The target was the DUF7662 domain-containing protein from *Sphingobium lactosutens*.

Target sequence: MRGTEKIMAGKYEALREHLKNCKFAEFELTFAKIEMIIGGPLPKSAYTPQFWANTSDLTQPQRKAIAASGFESFLISGSKKVKFKRL

Starting nanobody, with residues counted sequentially along the chain: QVQLVESGGGSVQPGGSLRLSCVVSGYTISRYNIGWFRQVPGKGLEWVSGINYFDRGTYYADSVKGRFTISQDNAKNTVYLQMNSLKPEDTAMYYCAAYDFYSSGGEPKDYWGKGTQVTVSS

Folding the sequences together gives this model.
Amino acid sequence: MRGTEKIMAGKYEALREHLKNCKFAEFELTFAKIEMIIGGPLPKSAYTPQFWANTSDLTQPQRKAIAASGFESFLISGSKKVKFKRL
Amino acid sequence: QVQLVESGGGSVQPGGSLRLSCVVSGYTISRYNIGWFRQVPGKGLEWVSGINYFDRGTYYADSVKGRFTISQDNAKNTVYLQMNSLKPEDTAMYYCAAYDFYSSGGEPKDYWGKGTQVTVSS
Repeated sequence: MRGTEKIMAGKYEALREHLKNCKFAEFELTFAKIEMIIGGPLPKSAYTPQFWANTSDLTQPQRKAIAASGFESFLISGSKKVKFKRL
Repeated sequence: QVQLVESGGGSVQPGGSLRLSCVVSGYTISRYNIGWFRQVPGKGLEWVSGINYFDRGTYYADSVKGRFTISQDNAKNTVYLQMNSLKPEDTAMYYCAAYDFYSSGGEPKDYWGKGTQVTVSS
């Protein structure tokens, strides 16, 4: 049950704050921009679509943060970008 | 006006060390995310290291962990990147960047320096 994702809960609060303050309903962020926002590295699992999908287990901190901000997200395959859409 | 000015770049041989500085004006560095990015010509921007405002932790990309150390001096409003055991792969333009979650317009905003070149070669 415990893993590296648990220790990163605080940095994904930064992503929640960004999304709460964002005025646009749909946009893309690069991995580099997301790492700037969170002030820390994205894990290797961020290269999988499951990391960003909000249709699964919300115990993961990045999924919790994105859902709490009123967004869903999608990995843009092959480009190190994530699309965000306000629900 | 927020300004970020990098310094400390240069040429060194593999295994050498450099210390980058980023002096920030018009902005208190302890209130926001701040860190370092780098870019090799023809490649995308790579996050290197940062200080997270919310948990006050320092973080590193896997490629530099154990070799680079980020620190800050709040009295001088300055962020440092100590780079040890430098490799040719570390050759890049290094940028200091700060991220403001609560800018005066209410929208998040980032600020960037103009960069300082680091070259590691025989």

Every structure and every outcome described here is a structure prediction model's opinion of the interface; nothing was measured in a laboratory.

The first candidate carried two mutations, G50L in CDR2 and Y99F in CDR3, and its predicted binding was greatly reduced. In the starting design, Y99 hydrogen-bonded to target H18 and lay against target M36 and I37, while G50 only grazed target G39. The model could not place the mutated side chains reliably, so their new contacts are unknown. Phenylalanine keeps the aromatic ring but lacks the hydroxyl, which may have cost the bond to H18. Leucine also added bulk at position 50, and the two effects cannot be separated. The starting design remained the working design.

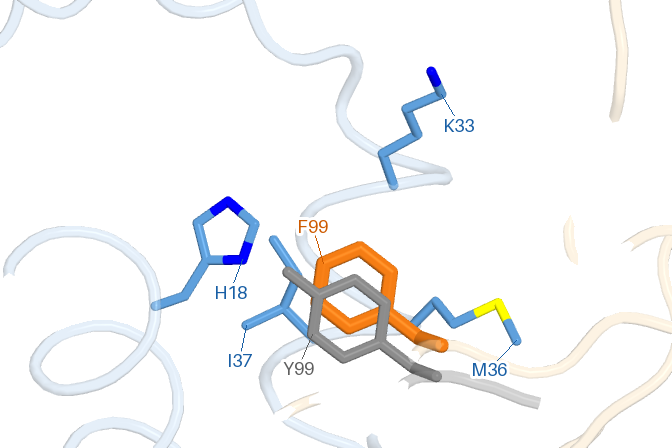
Close-up of Y99F, with the old side chain in gray, the new one in orange and target residues H18, K33, M36 and I37 in blue. Dashes in these pictures mark polar contacts in a single prediction; the text goes by what most predictions agree on, which may be fewer bonds.

N33Y in CDR1 and N52W in CDR2 were tried together next, and the candidate was predicted to bind far more weakly. Both asparagines had used their side chains to hydrogen-bond to the target's backbone: N33 at M36 and I37, N52 at I38. N52 also touched target K11. No dependable placement emerged for either replacement. Both newcomers are much larger than asparagine, so crowding is a plausible reason, though the pair does not show which mutation mattered more. The working design stayed the same.

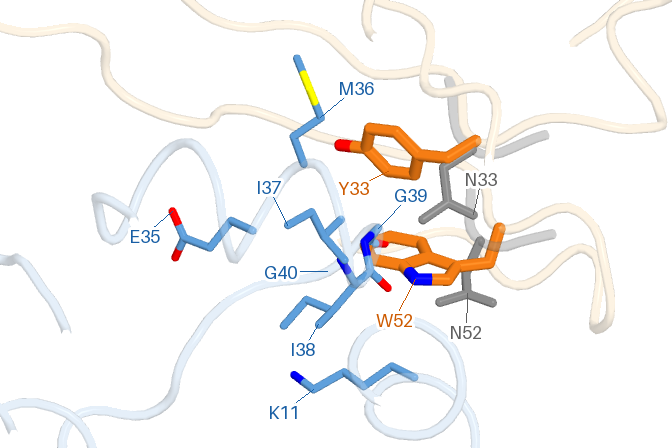
Close-up of N52W and N33Y laid onto the earlier design's pose, with target residues K11, E35, M36, I37, I38, G39 and G40.

With N52D in CDR2 and P108A in CDR3, the predicted effect was again strongly negative. N52 had its bond to the backbone of target I38 and its contact with K11; P108 rested on target H18 and N21. Aspartate is close to asparagine in size but carries a negative charge, which might have been expected to suit the positive K11. Any such attraction was evidently not enough. The model gave no trustworthy view of the altered contacts, so the cause stayed open, as did the share of each mutation. The candidate was set aside.

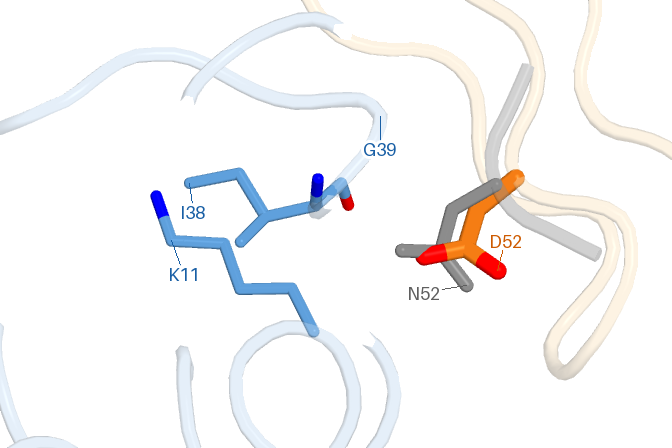
Close-up of N52D laid onto the earlier design's pose, with target residues K11, I38 and G39.

The next candidate combined D100S and P108G, both in CDR3, and came out ahead in the prediction. Position 100 had no lasting contact with the target before or after. G108, having no side chain, gave up the proline's contacts with target H18 and N21. Elsewhere, F54 lost its contact with target E17, and F101 lost its contact with I37 and the hydrogen bond from its own backbone to N21. One gain stood against these losses: binder R31 formed a salt bridge with target E17, a pairing of opposite charges that may have helped. The contacts do not fully explain the improvement, and the two mutations were not separated. Both were carried forward in the new working design.

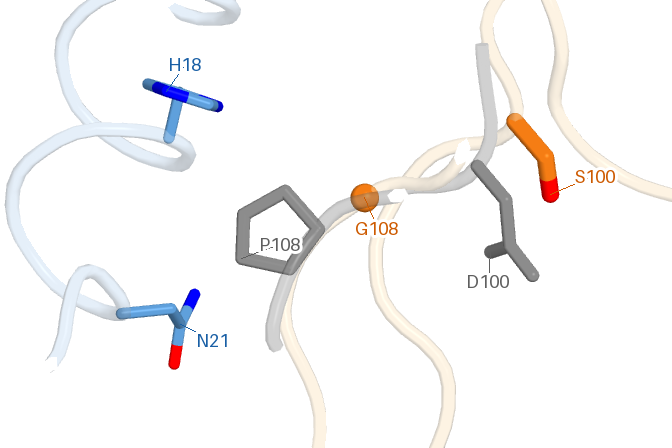
Close-up of P108G and D100S, with target residues H18 and N21.

F54Y in CDR2 and Y99S in CDR3 came next, and the candidate fell far behind in the prediction. In the working design, F54 lay against target A14. Y99 still bonded to H18 and packed against H18, M36 and I37. Neither new side chain could be placed with confidence. Serine retains a hydroxyl but has no ring, so it is probably too small to cover the surface that tyrosine did. F54Y adds a polar group beside a nonpolar alanine, and its own effect remained unknown. The working design was kept.

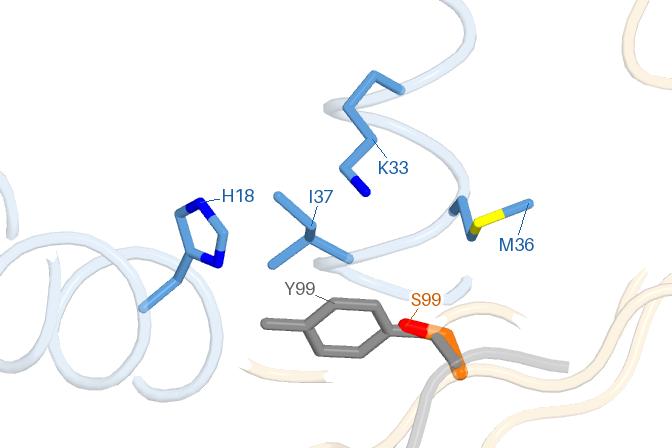
Close-up of Y99S laid onto the earlier design's pose, with target residues H18, K33, M36 and I37.

Y99Q was tested alone, and predicted binding dropped sharply. This candidate isolated the CDR3 position that bonded to target H18 and covered M36 and I37. Glutamine is polar and reasonably long, but it has no aromatic ring, and the loss of that broad surface is a likely reason for the decline. The replacement contacts could not be read from the model. With no second mutation to share the blame, this was direct computed evidence that the tyrosine mattered. The working design did not change.

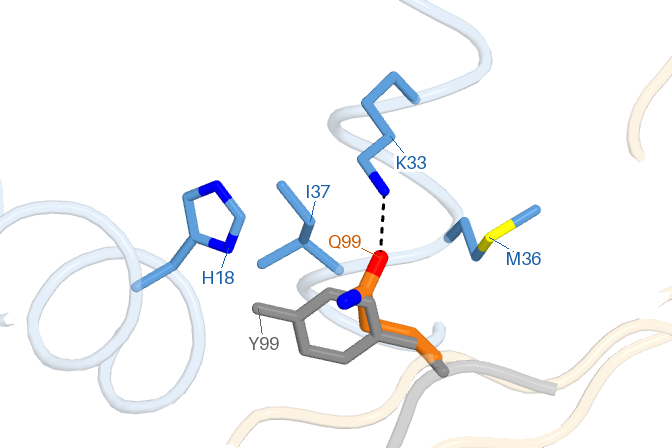
Close-up of Y99Q, with target residues H18, K33, M36 and I37.

N52H in CDR2 and G106S in CDR3 made up the next candidate, which was predicted to bind much more weakly. N52 was still hydrogen-bonded through its side chain to the backbone of target I38, whereas G106 merely brushed target N21. Histidine can also form hydrogen bonds, but its ring is bulkier than asparagine's amide and may not have fitted the same space. The model offered no clear arrangement for either new residue, and the effect of G106S could not be singled out. Neither mutation was retained.

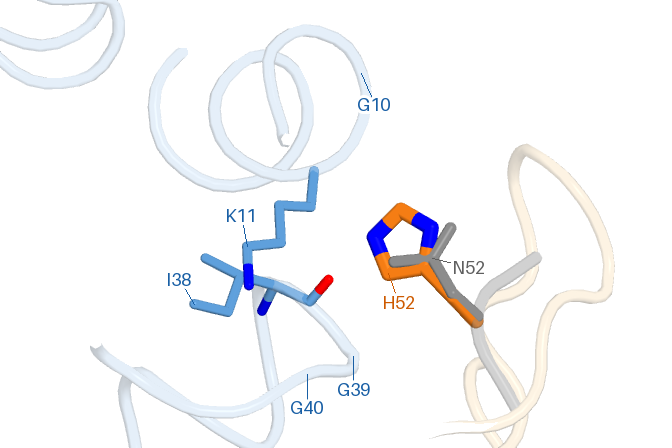
Close-up of N52H laid onto the earlier design's pose, with target residues G10, K11, I38, G39 and G40.

For N33F in CDR1 with F101V in CDR3, the predicted effect was strongly negative. N33 had bonded to the backbone of target M36 and I37 and touched G39; F101 had packed against target A14. Phenylalanine's side chain cannot make hydrogen bonds, so those links to the backbone were probably lost. Valine is also smaller than phenylalanine and offers less nonpolar surface to the alanine. Since the new contacts were not confidently resolved, the damage could not be divided between the two. The working design stood.

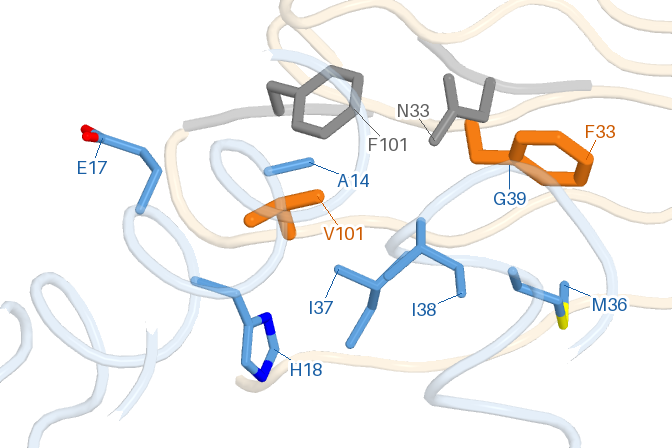
Close-up of N33F and F101V, with target residues A14, E17, H18, M36, I37, I38 and G39.

Y99H and D110N, both in CDR3, were paired next, and predicted binding was severely reduced. Y99 held its usual place on target H18, M36 and I37. D110 formed a salt bridge with target K33 and also touched M36. Asparagine is neutral, so it cannot maintain a salt bridge with the lysine, a plausible contributor here. Histidine has a smaller ring than tyrosine and no hydroxyl. The altered interface could not be modelled with confidence, and neither mutation can be held solely responsible. Both were dropped.

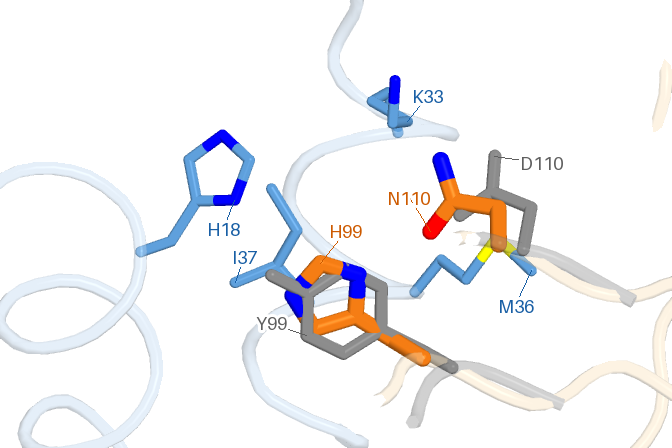
Close-up of Y99H and D110N, with target residues H18, K33, M36 and I37.

I51N and Y59G, both in CDR2, left predicted binding about unchanged. Y59 had packed against target G40 and P41; as glycine, it kept only light contact with G39, G40 and P41. N51 now grazed G39, where I51 had made no lasting contact. Nearby, W47 gained contact with G39, and F54 reached target E13 and E17, while N33 lost its touch on G39. The new contacts from the neighboring aromatic residues may have made up for the missing tyrosine ring. Because the mutations came together, opposing effects could also be hidden. The working design was not replaced.

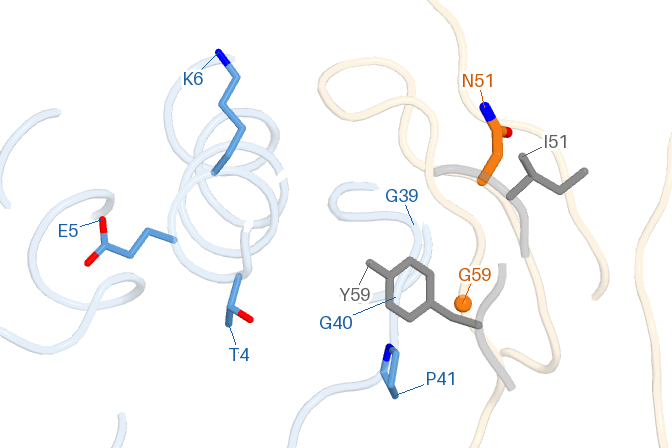
Close-up of Y59G and I51N, with target residues T4, E5, K6, G39, G40 and P41.

The next candidate joined F101I to Y102F in CDR3 and came out behind in the prediction, though not drastically. I101 still packed against target A14, as F101 had. Y102 had only skimmed target E17, and F102 no longer made lasting contact. More was lost at a distance: the salt bridge between binder R31 and target E17 disappeared, and N33 gave up its bond to the backbone of M36. F54 gained contact with E13. Fewer polar links would fit the weaker prediction, but the role of each mutation was unresolved. The working design was retained.

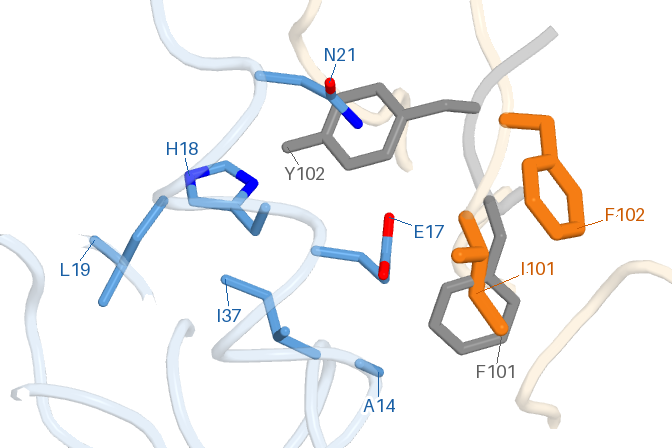
Close-up of F101I and Y102F, with target residues A14, E17, H18, L19, N21 and I37.

N33G in CDR1 and F101W in CDR3 were combined, and the candidate was predicted to bind more weakly. N33 was bonding to the backbone of target M36 and I37 and touching G39, while F101 packed against A14. Glycine has no side chain with which to replace those hydrogen bonds, a likely handicap. Tryptophan is aromatic like phenylalanine but larger. The model left the new contacts uncertain, so the contribution of the tryptophan could not be judged. The candidate was not carried forward.

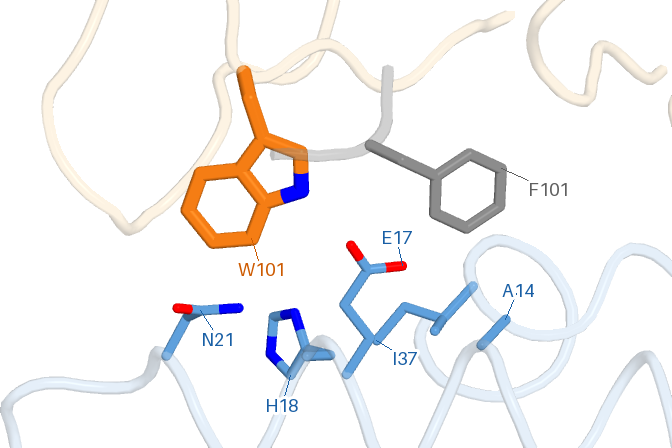
Close-up of F101W laid onto the earlier design's pose, with target residues A14, E17, H18, N21 and I37.

T58P, a single mutation in CDR2, made no real difference to predicted binding. Neither the threonine nor the proline had a steady contact with the target. Proline restricts the backbone more than threonine does, but any such effect was not visible in the outcome. This position seemed tolerant, at least of this exchange. With nothing gained, the working design stayed as it was.

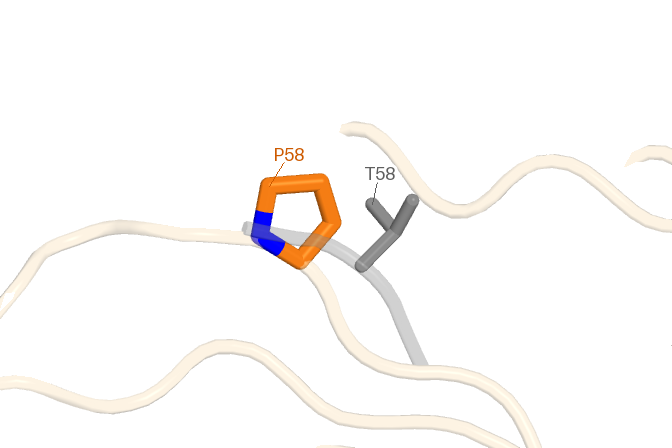
Close-up of T58P, where no target residue is close enough to be drawn.

N33T, again a single mutation in CDR1, improved predicted binding. The asparagine's side chain had bonded to the backbone of target M36 and I37 and touched G39. The threonine kept the bond at I37 and packed against that residue, but gave up the other two contacts. Around it, W47 gained contact with G39, and N52 gained both a side-chain bond to the backbone of K11 and packing against K11. The salt bridge between binder R31 and target E17 was lost, so it was not essential to a better prediction. Threonine is compact and has both a polar and a nonpolar part, which may suit this spot. It joined the working design.

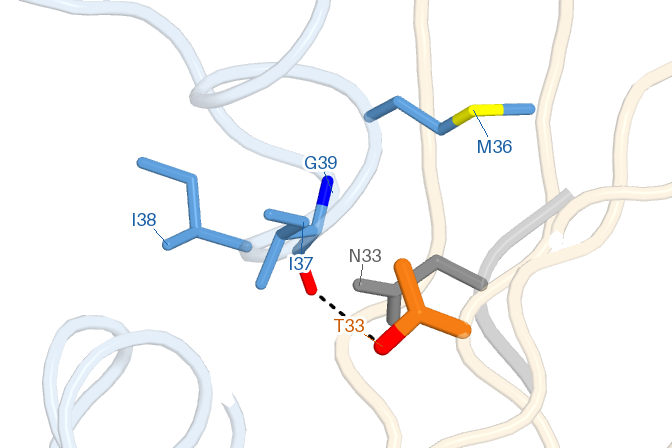
Close-up of N33T, with target residues M36, I37, I38 and G39.

S104P in CDR3 was tested alone, and predicted binding was essentially level with the working design. Position 104 had no lasting target contact with either residue. Exchanging a small polar side chain for a rigid nonpolar one therefore altered nothing obvious at the interface, in keeping with the flat result. The mutation was not adopted.

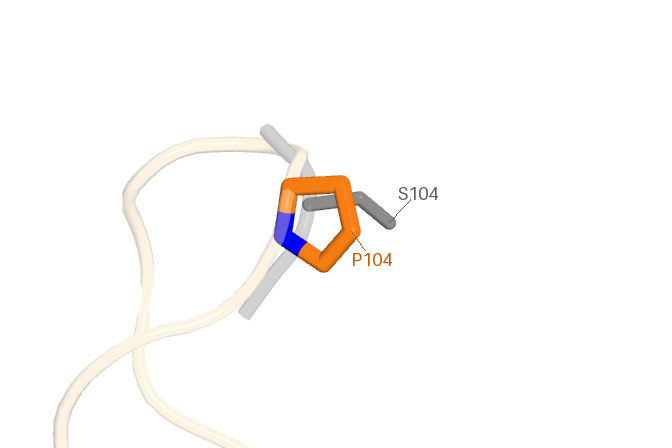
Close-up of S104P, where no target residue is close enough to be drawn.

G50N and I51P, neighbors in CDR2, were introduced together, and the candidate was predicted to bind far more weakly. Both original residues did no more than graze target G39. Asparagine puts a side chain where glycine had none, and proline stiffens the backbone beside it; either could have disturbed the loop. The model settled on no reliable arrangement, so the old contacts alone do not explain the size of the drop. The working design was left intact.

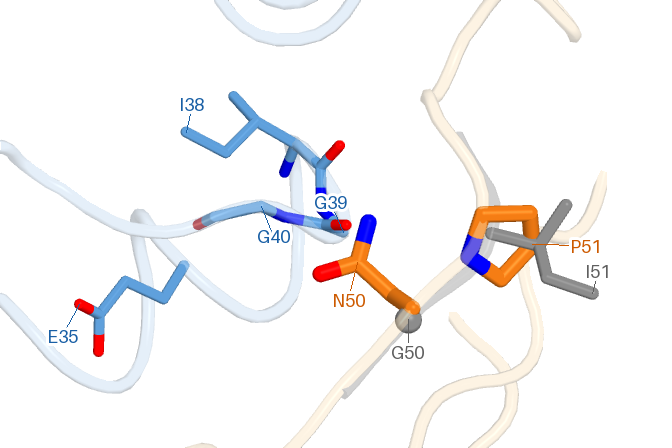
Close-up of G50N and I51P laid onto the earlier design's pose, with target residues E35, I38, G39 and G40.

In the next candidate, G50L in CDR2 was joined by A98L in CDR3, and the predicted effect was strongly negative. G50 lightly touched target G39, and A98 lightly touched target M36. Leucine is much larger than either original residue, so both mutations added bulk close to the target, and crowding is a reasonable inference. No confident placement was available to confirm it or to separate the two. The mutations were discarded.

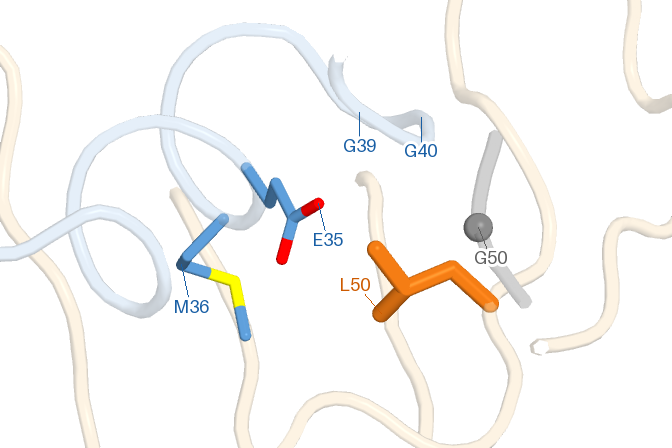
Close-up of G50L, with target residues E35, M36, G39 and G40.

Y32L in CDR1 and S104P in CDR3 were then combined, and the candidate came out ahead in the prediction. Neither position had a steady target contact before or after, so the contacts do not explain the gain. S104P alone had been neutral in this same working design. The benefit therefore seemed to depend on Y32L, either by itself or in combination with the proline. Both mutations were kept.

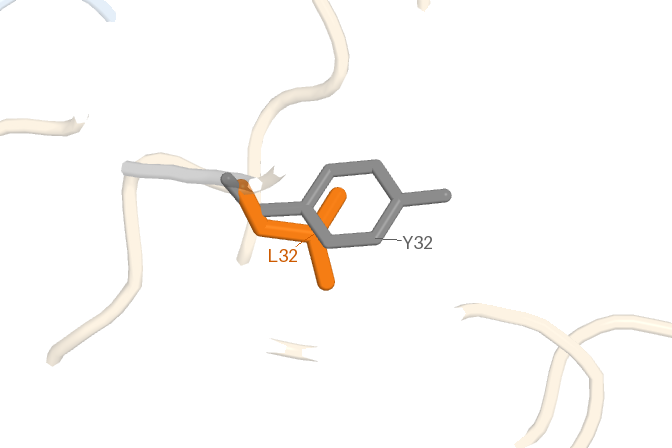
Close-up of Y32L, where no target residue is close enough to be drawn.

This last candidate was the best of the series, and its predicted binding was far better than that of the starting design. It carried Y32L, N33T, D100S, S104P and P108G. Its modelled interface was only moderately confident, so individual contacts deserve some caution.

Final design: QVQLVESGGGSVQPGGSLRLSCVVSGYTISRLTIGWFRQVPGKGLEWVSGINYFDRGTYYADSVKGRFTISQDNAKNTVYLQMNSLKPEDTAMYYCAAYSFYSPGGEGKDYWGKGTQVTVSS

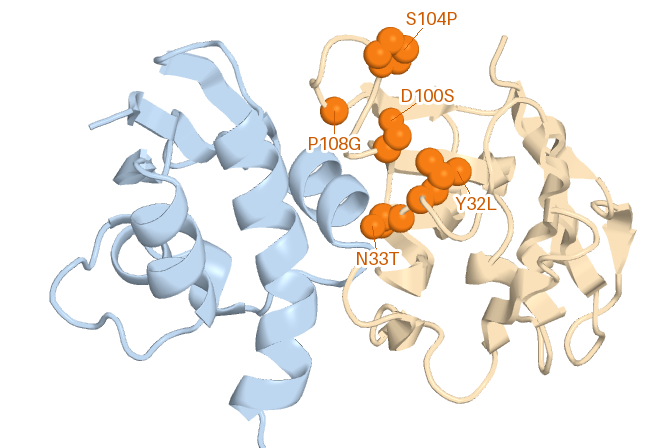
The whole final complex, with the target in pale blue, the binder in pale orange and the side chains that differ from the start as orange spheres.

Taken together, the predictions favored a binder that covers the target's nonpolar surface around A14, M36 and I37 while meeting the polar and charged groups beside it. Y99 was the clearest requirement. Phenylalanine, serine, glutamine and histidine all fared far worse there, and glutamine did so alone. The position appears to need a full tyrosine, with both its ring and its hydroxyl, facing H18, M36 and I37.

Position 33 favored a compact side chain that can hydrogen-bond to the target's backbone. Threonine improved on asparagine by itself, while tyrosine, phenylalanine and glycine all appeared in weaker candidates, each with a second mutation. At position 52, asparagine is the safest choice: tryptophan, aspartate and histidine all accompanied large losses, though never alone. Glycine at position 50 is also worth keeping, since leucine, tried twice, and asparagine came with large losses, again in pairs.

F101 is best left aromatic and unchanged for now, because valine, isoleucine and tryptophan all came in weaker pairs. D110 offers a negative charge to target K33, and keeping it is sensible, although its only replacement was tested alongside a change at Y99. F37, W47 and W112 supplied nonpolar contacts in the final model but were never mutated, so their importance is inferred from contact alone.

Not every contact proved worth defending. The packing of P108 was lost in an improved candidate, and replacing Y59 together with I51 cost nothing overall. Nor were silent positions always unimportant: Y32L appeared to help without touching the target. The predictions therefore favor protecting Y99 first, keeping positions 33 and 52 compact and polar, avoiding added bulk at position 50, and exploring residues away from the direct contacts one at a time.